Student: The target is a LytTR family transcriptional regulator from Neolewinella, possibly just one domain of it: MAFQSGQLTITSDPRSPDPRRDRIYVHYKKRMTRIMTSEIRYVEANRAYCHLVTTDGREFTLSLSLGALERQLPQGNIIRIHRSYLANVLHIDGIGDKALRTGKKTLPLSRNCREELFRRIRVIGKG

The starting antibody Fv, numbered sequentially along each chain, is: VH: EVQLVESGGGLVQPGGSLRLSCAASGYTFSLYGINWVRQAPGKGLEWVGWINLRWKIITYAADFKRRFTFSLDTSKSTAYLQMNSLRAEDTAVYYCAKLLSDDPLLEGNVEVWGQGTLVTVSS VL: DIQMTQSPSSLSASVGDRVTITCSASQDVEEAVNWYQQKPGKAPKVLIYFADDLESGVPSRFSGSGSGTDFTLTISSLQPEDFATYYCQQFLSFPETFGQGTKVEIK

Predicted structure:
């Protein structure tokens, strides 16, 4: 029986929302706060902290490494783009050689991360 | 030219207090983190703590959390280390270091250390 | 706390030799390791960021490698000005920790 909560208990009908895939809960300001994965724009790491930024501009400071956060995120659209950044493919507005744009923010794109990014998007050729 | 200059070191008795300054210049102070690191004479490097000015986070190594306090004066681009209840084992050269920013596009994105200031705790 | 153990603690080598210094972490630190050079009476100077990313202005004879728990700093052709103590540092987890240092002496 599926039951929507912060405890990641569940699953069922493949056409139903899966709360283990579409949201996370983070400790923030002495409580667990829900963040929908679709709301995540990017994550930035500095030393032992991560800074998660949502599409509506909320910012969450999380006390864990980028690698640790990456391993805990649901498999999906949030991918590594640089040693210090994750980005949500759903919110990438432009892709250059060494950088990408998400909303008003420009983020670095490492060569090693570029191939995985391109596997996840449709690029229209010259016909 | 990015520069950090520590000052305020000197001789102090056990149980005493001392405030160190780290004056920064040549870069936008609020965009970069600062490490405080110390080195006892003839010994290796020991992390004291870290300040991230953008994210407004201060973290101390456990041994210092109750006796040392970091603070900032952003109008003077200066970080401070207040040391209380000093012990002989706190004798060291104290360094501040400007760390890399996460944004690789920032000009002057390099790690730079000050020259250090010596604190001697002795009767 | 994550311990960083350097080896050797000291070494003596001739100009032109290949020198290898290792650093072993007690836990997985990914690639979050810097290498520093410190000459007597001077502040440490960063040589390498994130295990293998050489700082601008550092001679190309310096290189770094490793991931996880085992890291290496290599000097491909030792020069007289490379006399110094070298430190590794992890910054993945607080408290950040340094190796105990490796003193390199030129014969």
């Amino acid at each position: 029986m599926a039951f929507q909560s912060g405890q990641l208990t569940i699953t069922s009908d493949p056409r139903s929302p899966d709360p283990r895939r579409d949201r996370i809960y983070v400790h923030y300001k002495k409580r667990m706060t829900r963040i929908m994965t679709s709301e995540i724009r990017y994550v930035e790491a500095n030393r032992a902290y991560c800074h998660l930024v949502t599409t509506d501009g909320r910012e969450f400071t999380l006390s864990l490494s980028l690698g640790a956060l990456e391993r805990q995120l649901p498999q999906g659209n949030i991918i590594r783009i640089h040693r210090s950044y994750l980005a949500n493919v759903l919110h990438i507005d432009g892709i250059g050689d060494k950088a990408l744009r998400t909303g008003k923010k420009t983020l670095p794109l490492s060569r090693n991360c570029r191939e995985e990014l391109f596997r996840r998007i449709r690029v229209i050729g010259k016909g | 030219e990015v520069q950090l200059v520590e000052s305020g070191g000197g001789l102090v008795q056990p149980g005493g207090s001392l405030r160190l300054s780290c004056a920064a210049s040549g870069y936008t102070f609020s965009l970069y983190g600062i490490n405080w690191v110390r080195q006892a004479p003839g010994k290796g490097l020991e992390w004291v703590g870290w300040i991230n000015l953008r994210w407004k986070i201060i973290t101390y190594a456990a041994d210092f959390k109750r006796r040392f306090t970091f603070s900032l004066d952003t109008s003077k681009s200066t970080a401070y280390l207040q040391m209380n209840s000093l012990r002989a084992e706190d004798t060291a050269v104290y360094y501040c270091a400007k760390l890399l920013s996460d944004d690789p596009l920032l000009e002057g994105n390099v790690e730079v250390w000050g020259q250090g200031t010596l604190v001697t705790v002795s009767s | 706390d994550i311990q960083m153990t350097q080896s050797p603690s000291s070494l003596s080598a001739s100009v032109g030799d290949r020198v290898t210094i290792t650093c072993s972490a007690s836990q997985d630190v990914e690639e979050a390791v810097n290498w520093y050079q410190q000459k007597p009476g001077k502040a440490p100077k960063v040589l390498i960021y994130f295990a293998d990313d050489l700082e601008s202005g550092v001679p190309s004879r310096f290189s770094g490698s490793g991931s996880g728990t085992d890291f290496t700093l290599t000097i491909s052709s030792l020069q007289p000005e490379d006399f110094a103590t070298y430190y590794c540092q992890q910054f993945l987890s607080f408290p950040e920790t340094f190796g105990q240092g490796t003193k390199v002496e030129i014969k």

Tutor: All structures and binding effects here are computed, and only experiments could confirm them.

Student: What does light E30Y do?

Tutor: It is predicted to be very harmful. Light E30, in CDR-L1, forms a salt bridge with target R71, which neutral tyrosine cannot replace. The variant has no reliable pose, so its contacts are unknown.

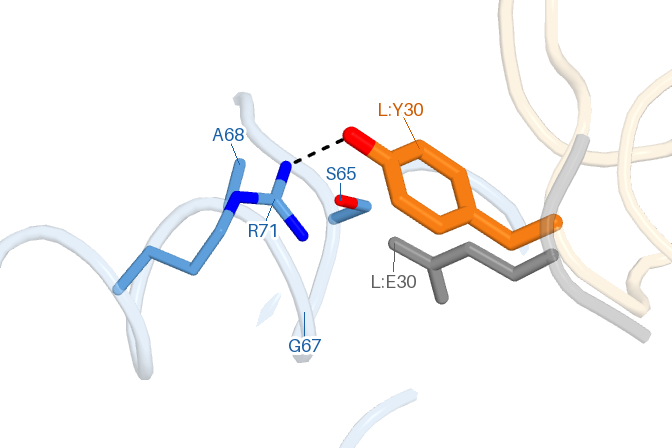
Light E30Y near target S65, G67, A68 and R71, with the old side chain gray, the new one orange and target residues blue. Each close-up shows one of several predicted models, with close polar atoms joined by dashes; the text goes by what most predictions agree on, which may be fewer bonds.

Student: What about heavy I57V + light L92N?

Tutor: The modelled interaction gets stronger, and both mutations carry forward. In CDR-H2, the shorter heavy V57 keeps target Y49 but loses T61. In CDR-L3, light L92 rests against target S65, whereas asparagine only grazes it and A48. A new hydrogen bond from the heavy L100 backbone to target N46 may explain the gain, but neither mutation can be credited alone.

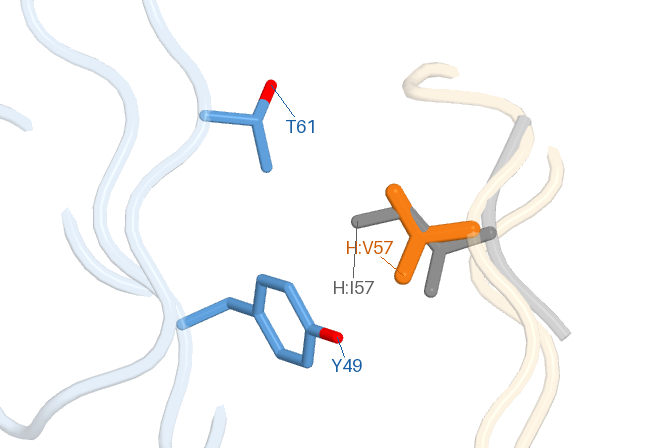
Heavy I57V beside target Y49 and T61.

Student: And heavy D102L + light E30N?

Tutor: That pair is predicted to be harmful. Leucine at heavy 102, in CDR-H3, removes a negative charge near target E44 and packs against E44 and N46. However, light N30 gives up the bridge to target R71, and heavy L100 loses its bond to target N46. Those losses may outweigh any relief of repulsion.

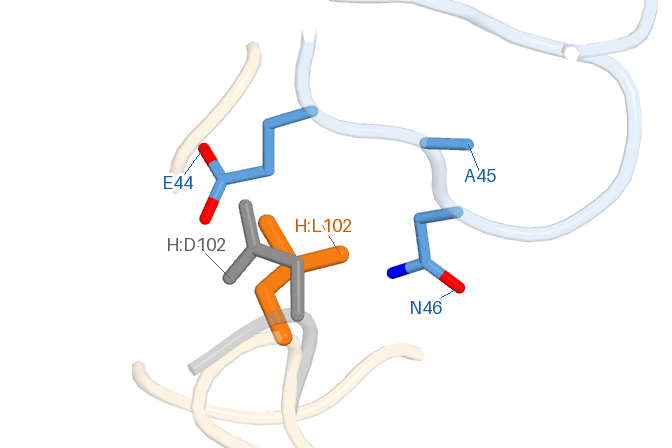
Heavy D102L with target E44, A45 and N46.

Student: How does heavy W55H fare?

Tutor: The modelled interaction becomes much weaker, with no dependable pose. Heavy W55, in CDR-H2, spreads over target E44, A45, N46, Y49, C50 and H51. Histidine's smaller, more polar ring probably cannot cover that patch.

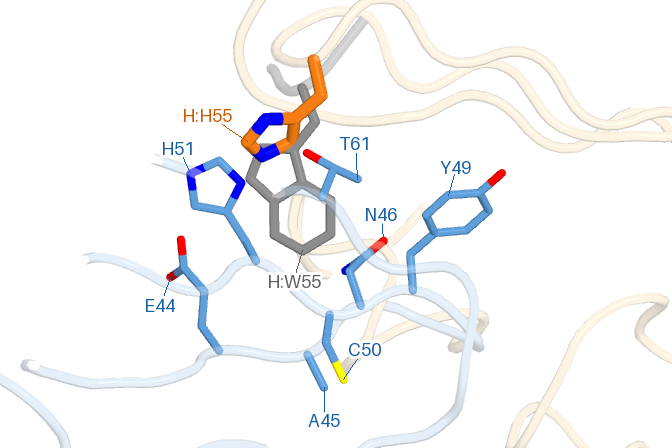
Heavy W55H, laid onto the earlier design's pose, with target E44, A45, N46, Y49, C50, H51 and T61.

Student: What happens with light F50W?

Tutor: It is predicted to be helpful and joins the best design so far. Both rings at this CDR-L2 position lie against target R83, but tryptophan offers a broader, more electron-rich face, which plausibly suits arginine's positive charge. Heavy V57 also gains contact with target T61.

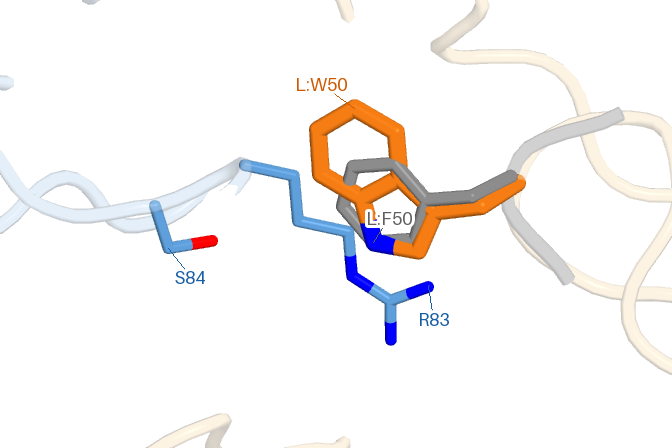
Light F50W beside target R83 and S84.

Student: Does heavy N52D change anything?

Tutor: It is predicted to be harmless, but no better, and is not kept. Asparagine here in CDR-H2 only brushes target N46, while aspartate hydrogen-bonds to it. Heavy T59 also bonds to target Y49, and heavy R54 no longer sits near the like-charged target K105, but heavy V57 loses target T61. The changes seem to cancel.

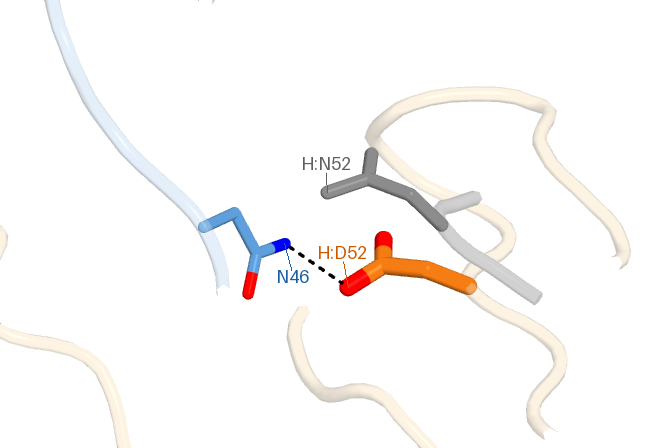
Heavy N52D next to target N46.

Student: The next step is heavy D102V + light D53W.

Tutor: Here the modelled interaction weakens. In the best design so far, heavy D102 now lies against target H82, hydrogen-bonds to S84 and forms a salt bridge with R83, as does light D53 in CDR-L2. Valine merely packs against target E44, N46, S84 and Y85, and tryptophan hardly reaches R83. Losing these acidic partners of R83 is a plausible cause, though heavy D103 also loses its bridge to target K105.

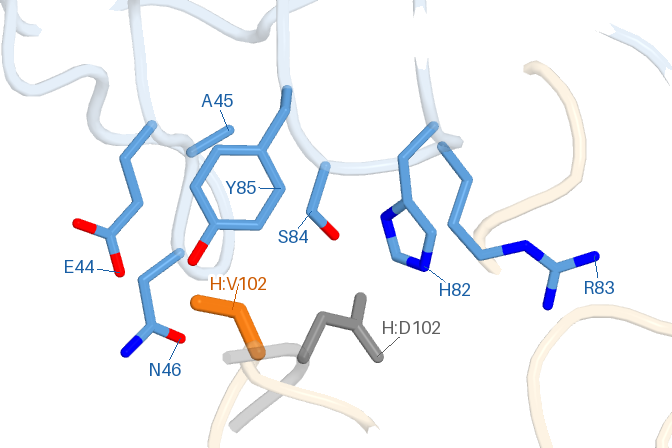
Heavy D102V among target E44, A45, N46, H82, R83, S84 and Y85.

Student: And heavy D102E alone?

Tutor: The modelled interaction is essentially unchanged, so aspartate stays. The longer glutamate leaves target H82, R83 and S84, hydrogen-bonding instead to N46 and, through its backbone, Y85, while approaching the like-charged E44. The bridge from heavy 102 to target R83 therefore looks replaceable.

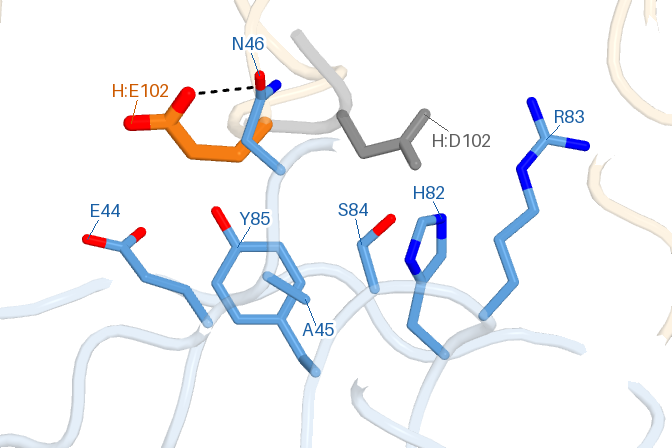
Heavy D102E among target E44, A45, N46, H82, R83, S84 and Y85.

Student: What comes of heavy V57Y + heavy T59Y?

Tutor: These CDR-H2 mutations are predicted to be harmful. Heavy Y57 touches target Y49 and T61 just as valine does, and heavy Y59, like threonine, only skims target Y49. Heavy N52 gains a bond to target N46, but CDR-H3 loses contacts with target H82, K105 and L107. The added bulk may shift the fit without finding new partners.

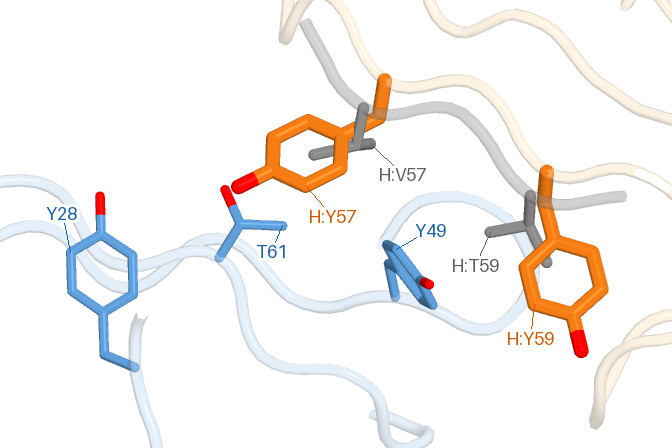
Heavy V57Y + heavy T59Y near target Y28, Y49 and T61.

Student: How about heavy W55R + heavy D103N?

Tutor: The prediction is very harmful, and no trustworthy pose emerges. Flexible, charged arginine replaces a broad ring that by now also hydrogen-bonds to target H51. Asparagine removes the charge of heavy D103, which sits near target E44 but pairs with K105. Step 4 makes the lost tryptophan the likelier cause.

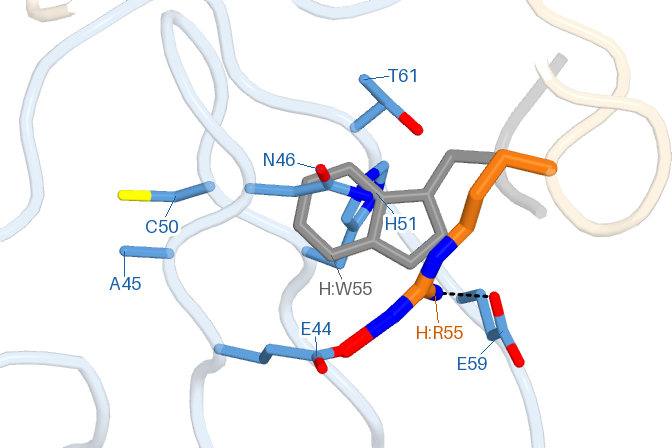
Heavy W55R with target E44, A45, N46, C50, H51, E59 and T61.

Student: What do heavy G33A + heavy D102S do?

Tutor: Together they are predicted to be helpful, and both are kept. In CDR-H1, glycine has no steady contact, and alanine just grazes target N46. Heavy S102 trades target H82, R83 and S84 for packing against E44 and a hydrogen bond to the A45 backbone. A small, neutral hydroxyl plausibly suits that acidic neighbourhood, though alanine may contribute too. Heavy P104 moves from target L107 to H82, and heavy D103 loses its bridge to target K105.

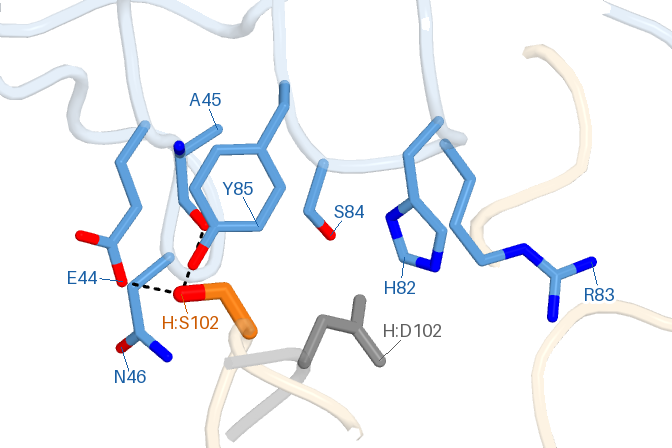
Heavy D102S among target E44, A45, N46, H82, R83, S84 and Y85.

Student: And next door, heavy S101Y?

Tutor: The modelled interaction gets weaker. Serine and tyrosine alike make only glancing contact with target N46, so the contacts do not explain the drop.

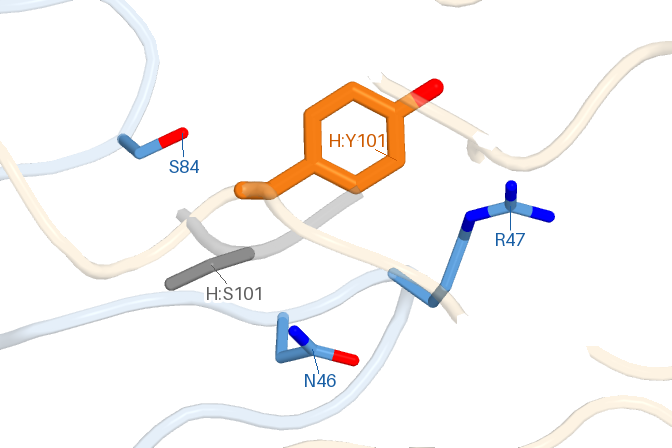
Heavy S101Y near target N46, R47 and S84.

Student: What follows from heavy W55Y + heavy S102T?

Tutor: A much weaker modelled interaction. Tyrosine hydrogen-bonds to target E44, but of tryptophan's wide packing it retains only H51. Threonine swaps the bond to target A45 for bonds to E44 and Y85. Light E30 gains a bridge to target R80, yet heavy W50 and L100 lose their bonds to target N46. The shrunken packing probably matters more than the new polar contacts, although the mutations are not separated.

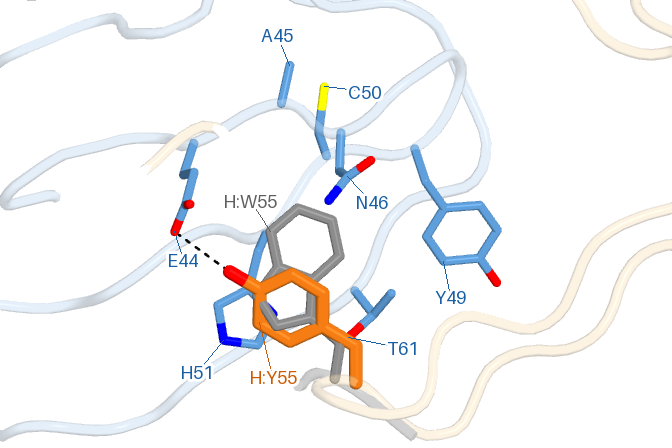
Heavy W55Y with target E44, A45, N46, Y49, C50, H51 and T61.

Student: What about heavy L99E + light N34D?

Tutor: This pair is predicted to be very harmful. Heavy L99 packs against target R47, which light N34 scarcely touches. Both new acids form salt bridges with it, but heavy W50 and L100 again lose their bonds to target N46. Light E96 already pairs with that arginine, so extra acids may repel one another and be costly to shield from water.

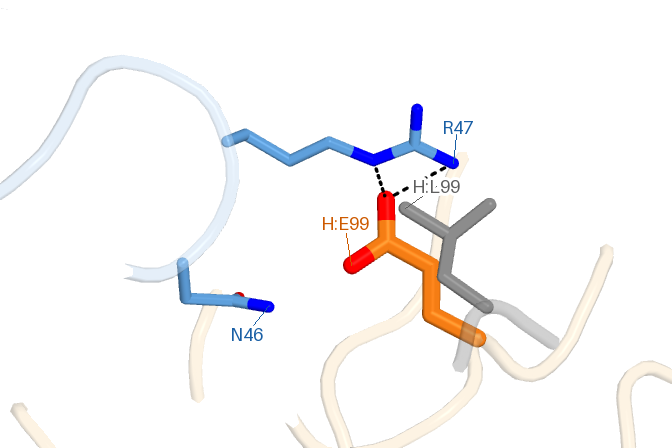
Heavy L99E beside target N46 and R47.

Student: Which design comes out best overall?

Tutor: The one from step 11, carrying heavy G33A + I57V + D102S and light F50W + L92N. Its modelled interaction is far stronger than the starting design's, and its interface is confidently predicted: VH: EVQLVESGGGLVQPGGSLRLSCAASGYTFSLYAINWVRQAPGKGLEWVGWINLRWKVITYAADFKRRFTFSLDTSKSTAYLQMNSLRAEDTAVYYCAKLLSSDPLLEGNVEVWGQGTLVTVSS VL: DIQMTQSPSSLSASVGDRVTITCSASQDVEEAVNWYQQKPGKAPKVLIYWADDLESGVPSRFSGSGSGTDFTLTISSLQPEDFATYYCQQFNSFPETFGQGTKVEIK

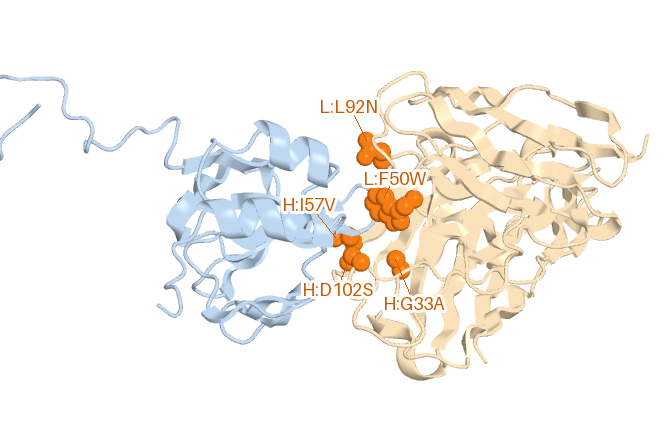
The final complex, target pale blue and binder pale orange, with side chains that differ from the start as orange spheres.

Student: So what does this target want from a binder?

Tutor: The predictions favor tryptophan at heavy 55, covering the patch around target E44, Y49 and H51. Target R47 suits hydrophobic neighbours, heavy W50 and L99 and light F91 and F94, with light E96 as its charge partner. Target R71 favors an acid at light 30, and target R83 a broad ring at light 50, probably alongside light D53.

They also favor hydrogen bonds to target N46 from heavy W50, N52 and the L100 backbone. Compact side chains look suitable at heavy 57 and 102, though valine and serine each arrive with another mutation. They argue against replacing heavy W55, neutralizing light E30, adding tyrosine at heavy 101 or at heavy 57 and 59 together, and crowding target R47 with acids.